# A nanobody against nuclear transport factor 2

Target, nuclear transport factor 2: MGDKPIWEHIGSSFIQHYYQLFDNDRTQLGAIYIDASCLTWEGQQFQGKAAIVEKLSSLPFQKIQHSIMAQDHQPTPDSCIISMAVGQLKVDEDPIMGFHQMFLLKNINDAWVCTNDMFRLALHNFG

Starting nanobody, numbered sequentially rather than by an antibody scheme: QVQLQESGGGLVQAGGSLRLSCAASGNTSILYSMGWYRQAPGKEREFVAAIDLDGDTVYADSVKGRFTISRDNAKNTVYLQMNSLKPEDTAVYYCASLLQLYWGQGTQVTVSS

However plausible, the structures and binding effects described here are computed predictions, not measurements.

## The CDR loops along the target helix

Should the binder mutations D56I and L99H be considered a gain for binding?

Prediction: No, they bring a large loss. In the starting design, binder D56 (CDR2) forms a salt bridge with target K4, while L99 (CDR3) rests against target S13, F14, H17 and W112. Removing that charge or making this contact more polar could each be costly, but the candidate has no reliable pose to tell us.

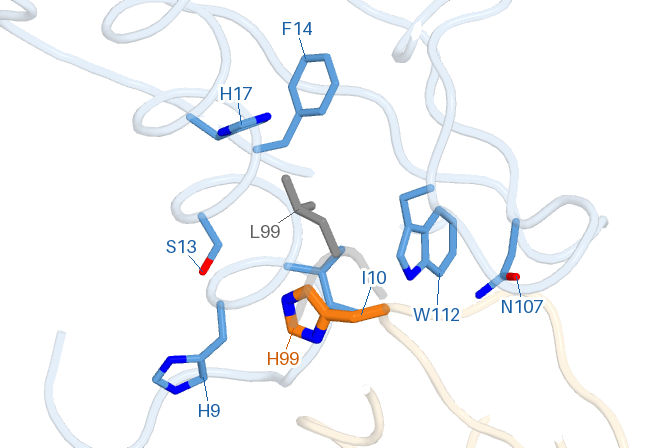
L99H near target S13, F14, H17 and W112, with the old side chain gray, the new one orange and target residues blue. Only one of the repeated predictions is pictured each time, with dashes for its possible hydrogen bonds; a bond that most other predictions lack is treated as absent in the text.

Before I order S33K, does it hurt binding?

Prediction: Yes, binding suffers badly. Binder S33 in CDR1 only grazes target H9 and S13. The lysine candidate cannot be placed with confidence, perhaps because a long, positive side chain fits poorly beside the helix.

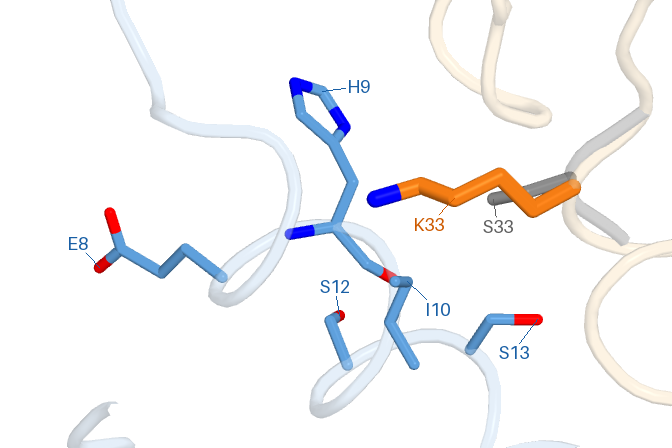
S33K laid onto the earlier pose, near target H9 and S13.

In your view, is I30L a gain or a loss?

Prediction: Seemingly a gain. Binder I30 in CDR1 contacts target H17, whereas leucine also reaches Q20 and L21. Its different branching probably suits this patch better. The candidate becomes the template, the best design so far, on which mutations are made and judged.

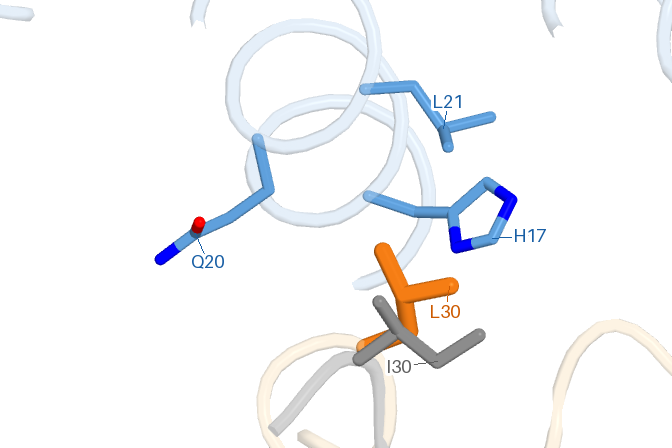
I30L beside target H17, Q20 and L21.

Does L98Y count as a gain-of-binding mutation?

Prediction: No, binding falls sharply. Binder L98 in CDR3 nestles against target I6, H9 and I10. Tyrosine yields no trustworthy pose, suggesting that its large, polar-tipped ring is a poor match.

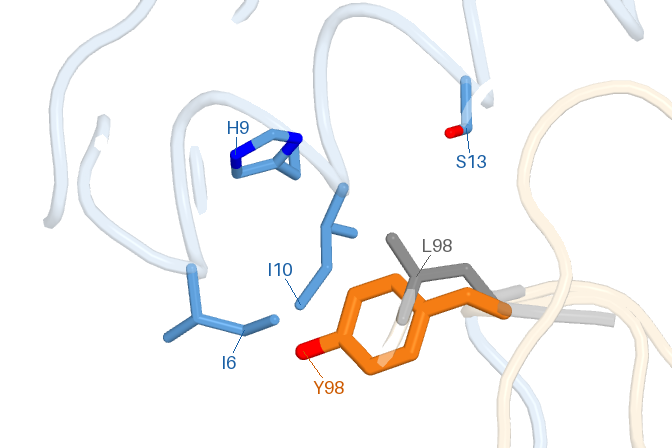
L98Y laid onto the earlier pose, near target I6, H9 and I10.

Before L99F with Y102F goes on the order sheet, does the pair harm binding?

Prediction: No, it is essentially neutral. Binder F99 adds target I10 to leucine's contacts but lacks its backbone hydrogen bond to W112, and F102 gives up target H17. Elsewhere, new hydrogen bonds to target H9 and Q20 may offset the loss of binder L30 contacts and the D56 salt bridge. The template stays.

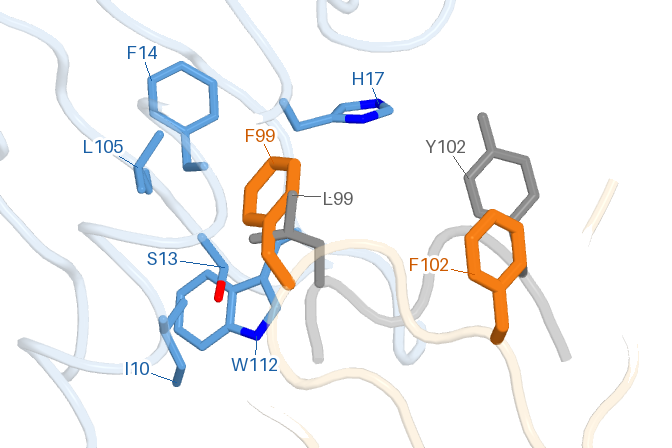
L99F and Y102F with target I10, F14, H17 and W112.

## CDR1 and its partner loops

Would you call L30Y a gain or a loss?

Prediction: Apparently a loss. Tyrosine keeps target Q20 and L21 but leaves H17, as does binder Y102. A new hydrogen bond from binder Y32 to target Q20 seems too little to compensate.

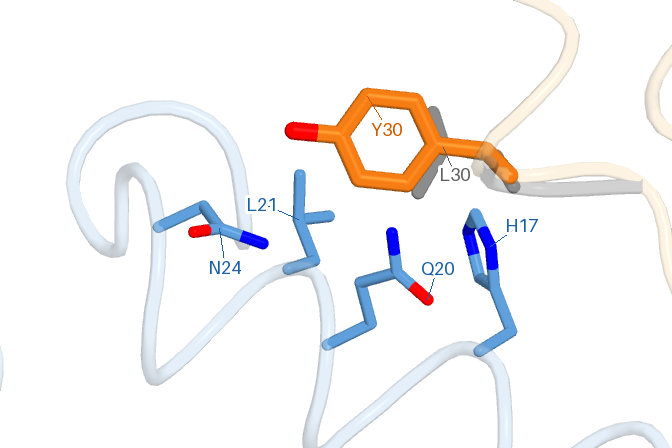
L30Y beside target H17, Q20 and L21.

Should L30G be considered a gain-of-binding variant?

Prediction: No, it loses heavily. Glycine removes the side chain that covers target H17, Q20 and L21, and may also loosen the loop. No dependable pose emerges.

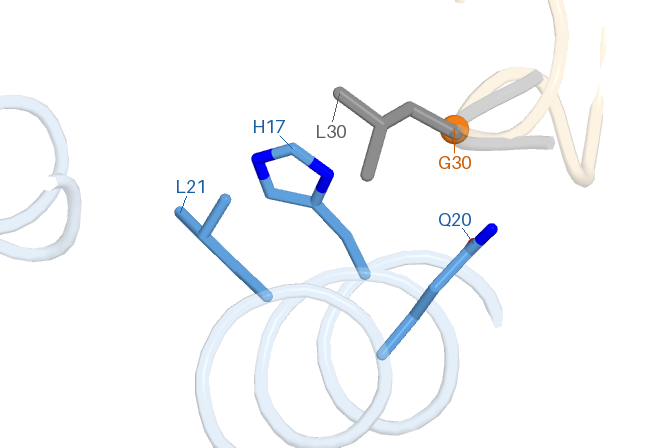
L30G with target H17, Q20 and L21.

If I order S33H with Q100I, will binding suffer?

Prediction: Yes, severely. In the template, binder S33 hydrogen-bonds to target S13, while Q100 hydrogen-bonds to target N107 and lies against D110 and W112. Histidine adds bulk and isoleucine's side chain cannot hydrogen-bond, but the pose is uncertain and neither mutation can be singled out.

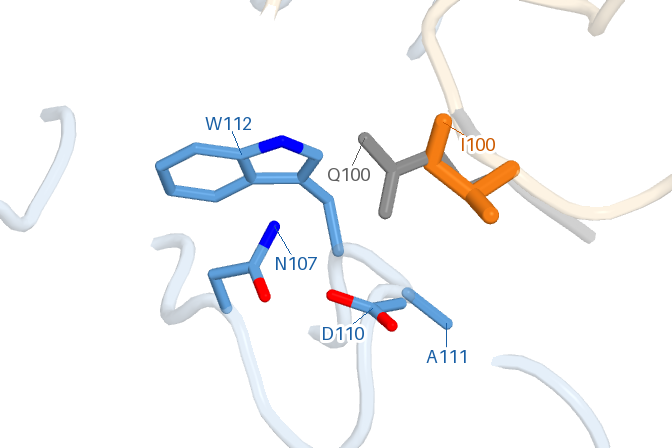
Q100I near target N107, D110 and W112.

Kindly tell me, is S33D with D56S a gain or a loss?

Prediction: Seemingly a gain. Binder D33 keeps the hydrogen bond to target S13 and fits against it more closely, and the backbone of binder S29 bonds to target Q20. Binder S56 gives up the salt bridge to target K4, which therefore looks dispensable. Either mutation could be responsible, and both enter the template.

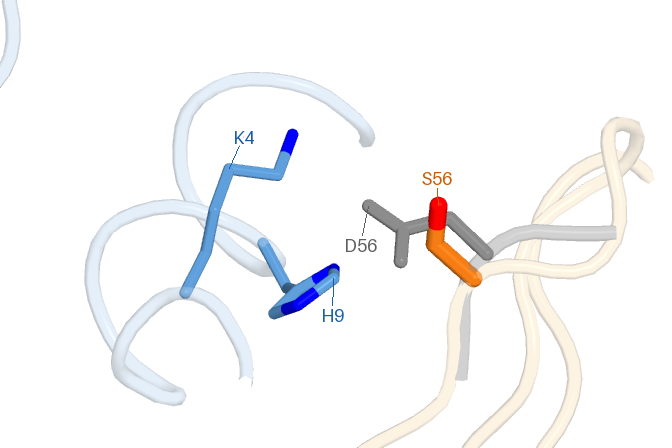
D56S near target K4 and H9.

## CDR3 around target H17 and W112

Is S56N with L101V a gain-of-binding candidate?

Prediction: No, it binds far worse. Binder residue 56 still only brushes target H9, but the shorter V101 loses leucine's contact with target H17. The bond from binder D33 to target S13 also goes, as does binder L99's packing against target W112. Valine seems the likelier cause, though it is not tested alone.

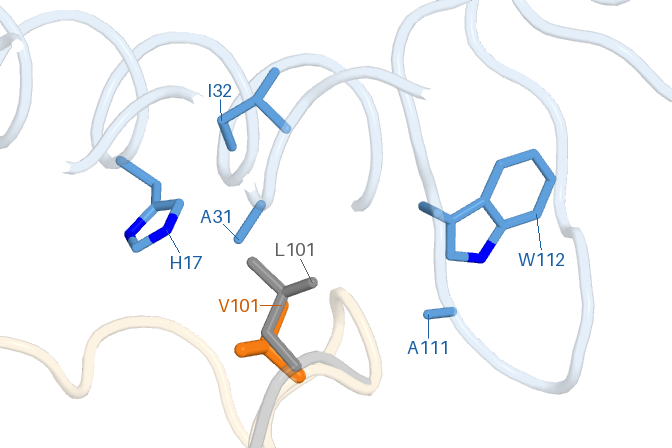
L101V among target H17, A31, I32 and W112.

Before I put Q100G on the order sheet, does it hurt binding?

Prediction: No, it actually helps. Glycine loses glutamine's hydrogen bond to target N107 and its packing against D110 and W112, merely skimming D110 and A111. The contacts do not explain the gain; a freer backbone may let CDR3 settle more comfortably. Q100G joins the template.

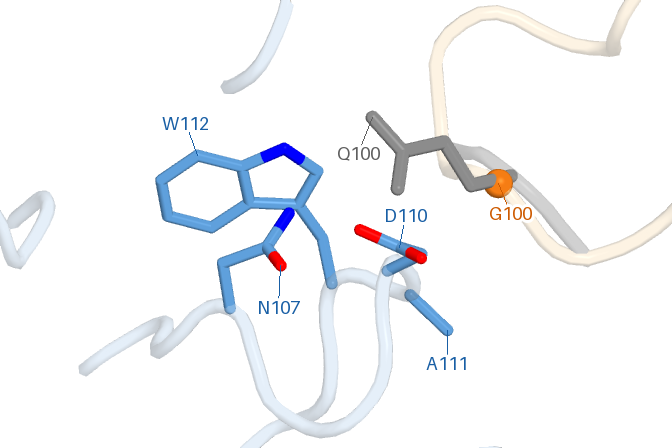
Q100G near target N107, D110, A111 and W112.

Do you see L99F with G100K as a gain or a loss?

Prediction: Seemingly a large loss. Both mutations add bulk where the backbone of binder L99 bonds to target W112, and no credible pose results. L99F is tolerated alongside Y102F on an earlier template, so suspicion leans toward lysine, without proof.

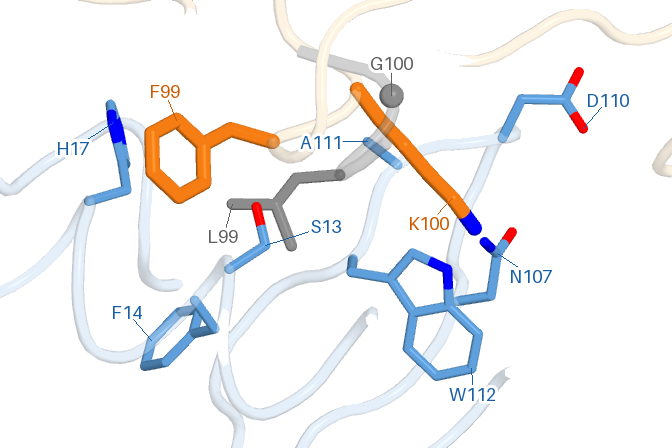
L99F and G100K laid onto the earlier pose, near target F14, H17, D110 and W112.

## CDR1 and CDR2 around target Q16

Should L53W be regarded as a gain of binding?

Prediction: No, binding is neutral. Binder L53 in CDR2 hardly reaches target Q16, and tryptophan finds no lasting contact, so this position appears peripheral. Binder D52 gains interactions with target K4 and H9, while Y32 leaves target H17. The template is unchanged.

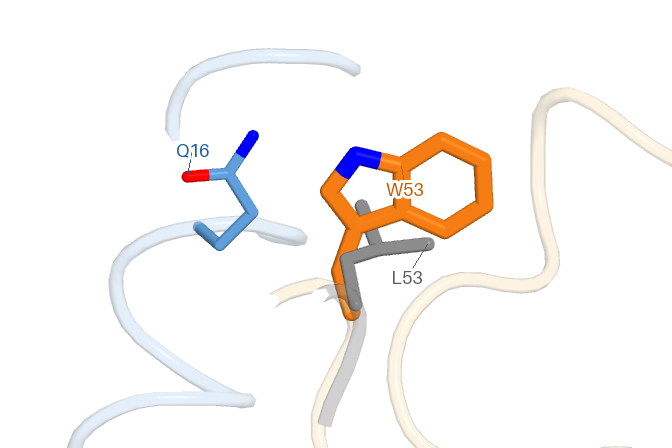
L53W with target Q16.

Before I order Y32F with T57A, is there a cost to binding?

Prediction: No, binding improves greatly. Without the hydroxyl, binder F32 loses a hydrogen bond to target Q20, yet its ring stays against Q16, H17 and Q20. Binder residue 57 remains marginal. Binder L30 regains target H17, and D33 gains a hydrogen bond to target H9 and a backbone one to S13. CDR1 may be better seated, though neither mutation is isolated. Both are carried forward.

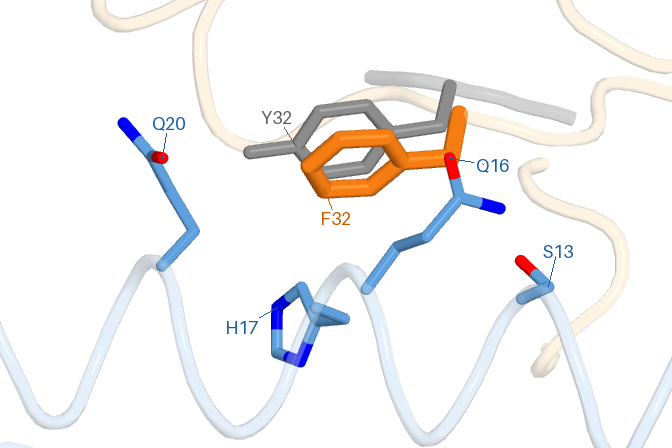
Y32F beside target Q16, H17 and Q20.

Is L30F with L53Y a gain or a loss, in your view?

Prediction: Apparently a steep loss. Binder F30 adds target Q20 to leucine's H17 and L21, while Y53 makes no stable contact. Binder D33 trades its two newly gained bonds for a different one to target S13, and D52 leaves target H9. The larger rings may nudge the loops out of place.

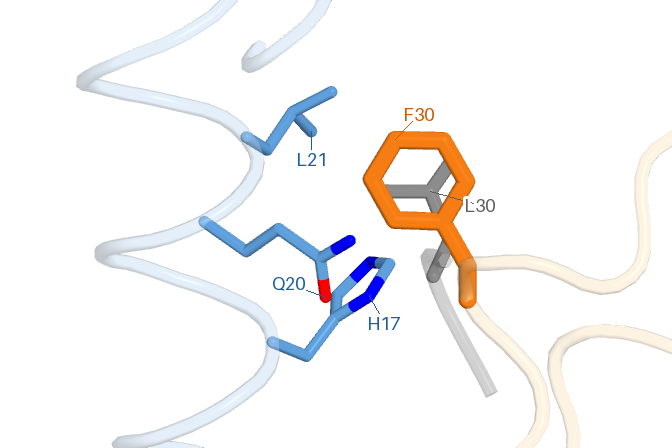
L30F beside target H17, Q20 and L21.

## CDR3 at target I6, H9 and I10

Does L98H qualify as a gain-of-binding mutation?

Prediction: No, binding drops a long way. Histidine abandons leucine's place against target I6, H9 and I10 and meets H17 instead, while binder D33 loses its bonds to target H9 and S13. A polar ring probably suits the two isoleucines poorly, shifting the pose.

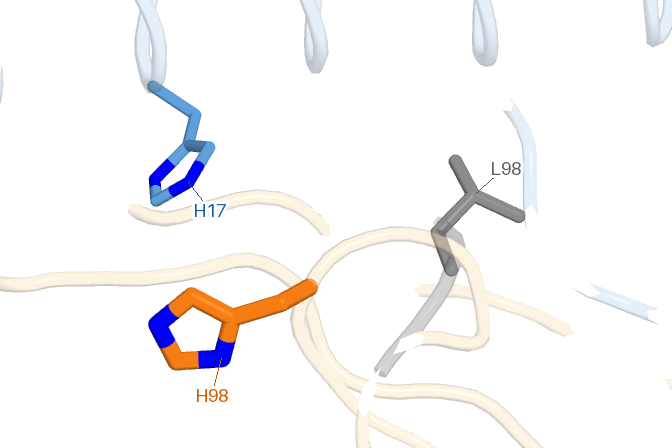
L98H near target H17, with the old binder laid onto the new pose.

If S56T with L98F goes on my order, does binding suffer?

Prediction: Yes, greatly. Binder T56 contacts target M1, where serine only skirts K4 and H9. Binder F98 keeps leucine's partners and adds target M1 and S13. However, binder L30 loses target H17 and D33's hydrogen bonds rearrange, so the extra contacts may come at CDR1's expense.

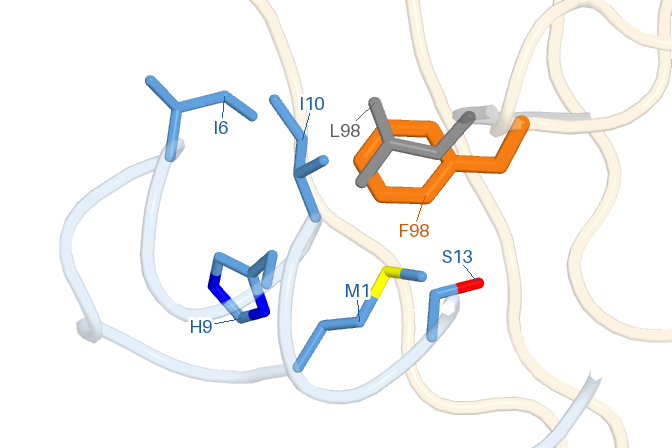
L98F among target M1, I6, H9, I10 and S13.

Would you judge L98F with Y102I a gain or a loss?

Prediction: Seemingly a large loss. Binder F98 again spreads to target M1 and S13, and I102 loses tyrosine's faint touch on target H17. The same CDR1 contacts disappear, which implicates the shared phenylalanine as too bulky.

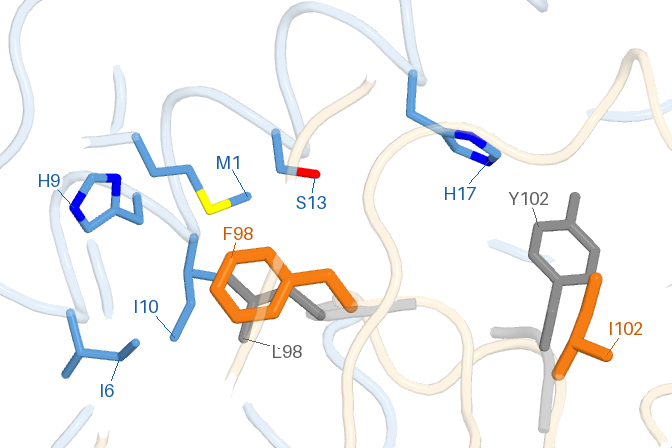
L98F and Y102I with target M1, I6, H9, S13 and H17.

## The whole interface

The best design carries I30L, Y32F, S33D, D56S, T57A and Q100G. It has a confidently modelled interface and is predicted to bind far better than the start.

Final sequence: QVQLQESGGGLVQAGGSLRLSCAASGNTSLLFDMGWYRQAPGKEREFVAAIDLDGSAVYADSVKGRFTISRDNAKNTVYLQMNSLKPEDTAVYYCASLLGLYWGQGTQVTVSS

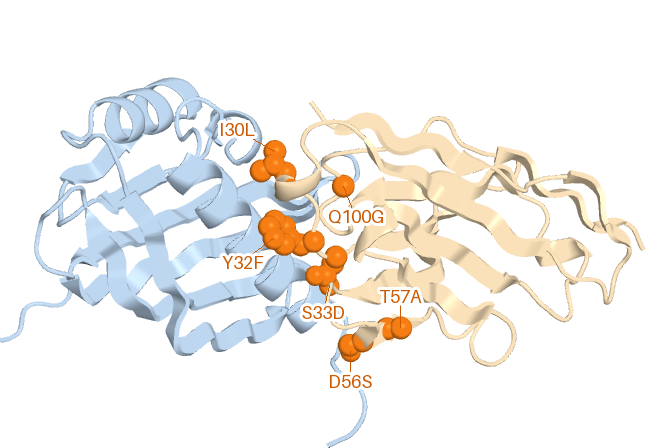
The final complex, with the target pale blue, the binder pale orange and side chains that differ from the start as orange spheres.

The predictions favor a binder that lays leucines along the target helix: L98 against target I6, H9 and I10, L99 against S13, F14 and H17, L101 against H17, and L30 against H17 and L21. They also favor glycine at binder position 100 and, each as part of a pair, phenylalanine at 32 and a hydrogen-bonding aspartate at 33. Binder F47 and V58 cover target I6, and binder L99 bonds backbone to backbone with target W112. Salt bridges link binder R45 and D52 to target D110 and K4, respectively.

The predictions disfavor rings at binder position 98, rings or glycine at 30, and lysine at 33. Paired mutations also caution against histidine at 33 or 99, isoleucine or lysine at 100, and valine at 101. Extra contacts alone are not expected to help, especially when they unsettle CDR1.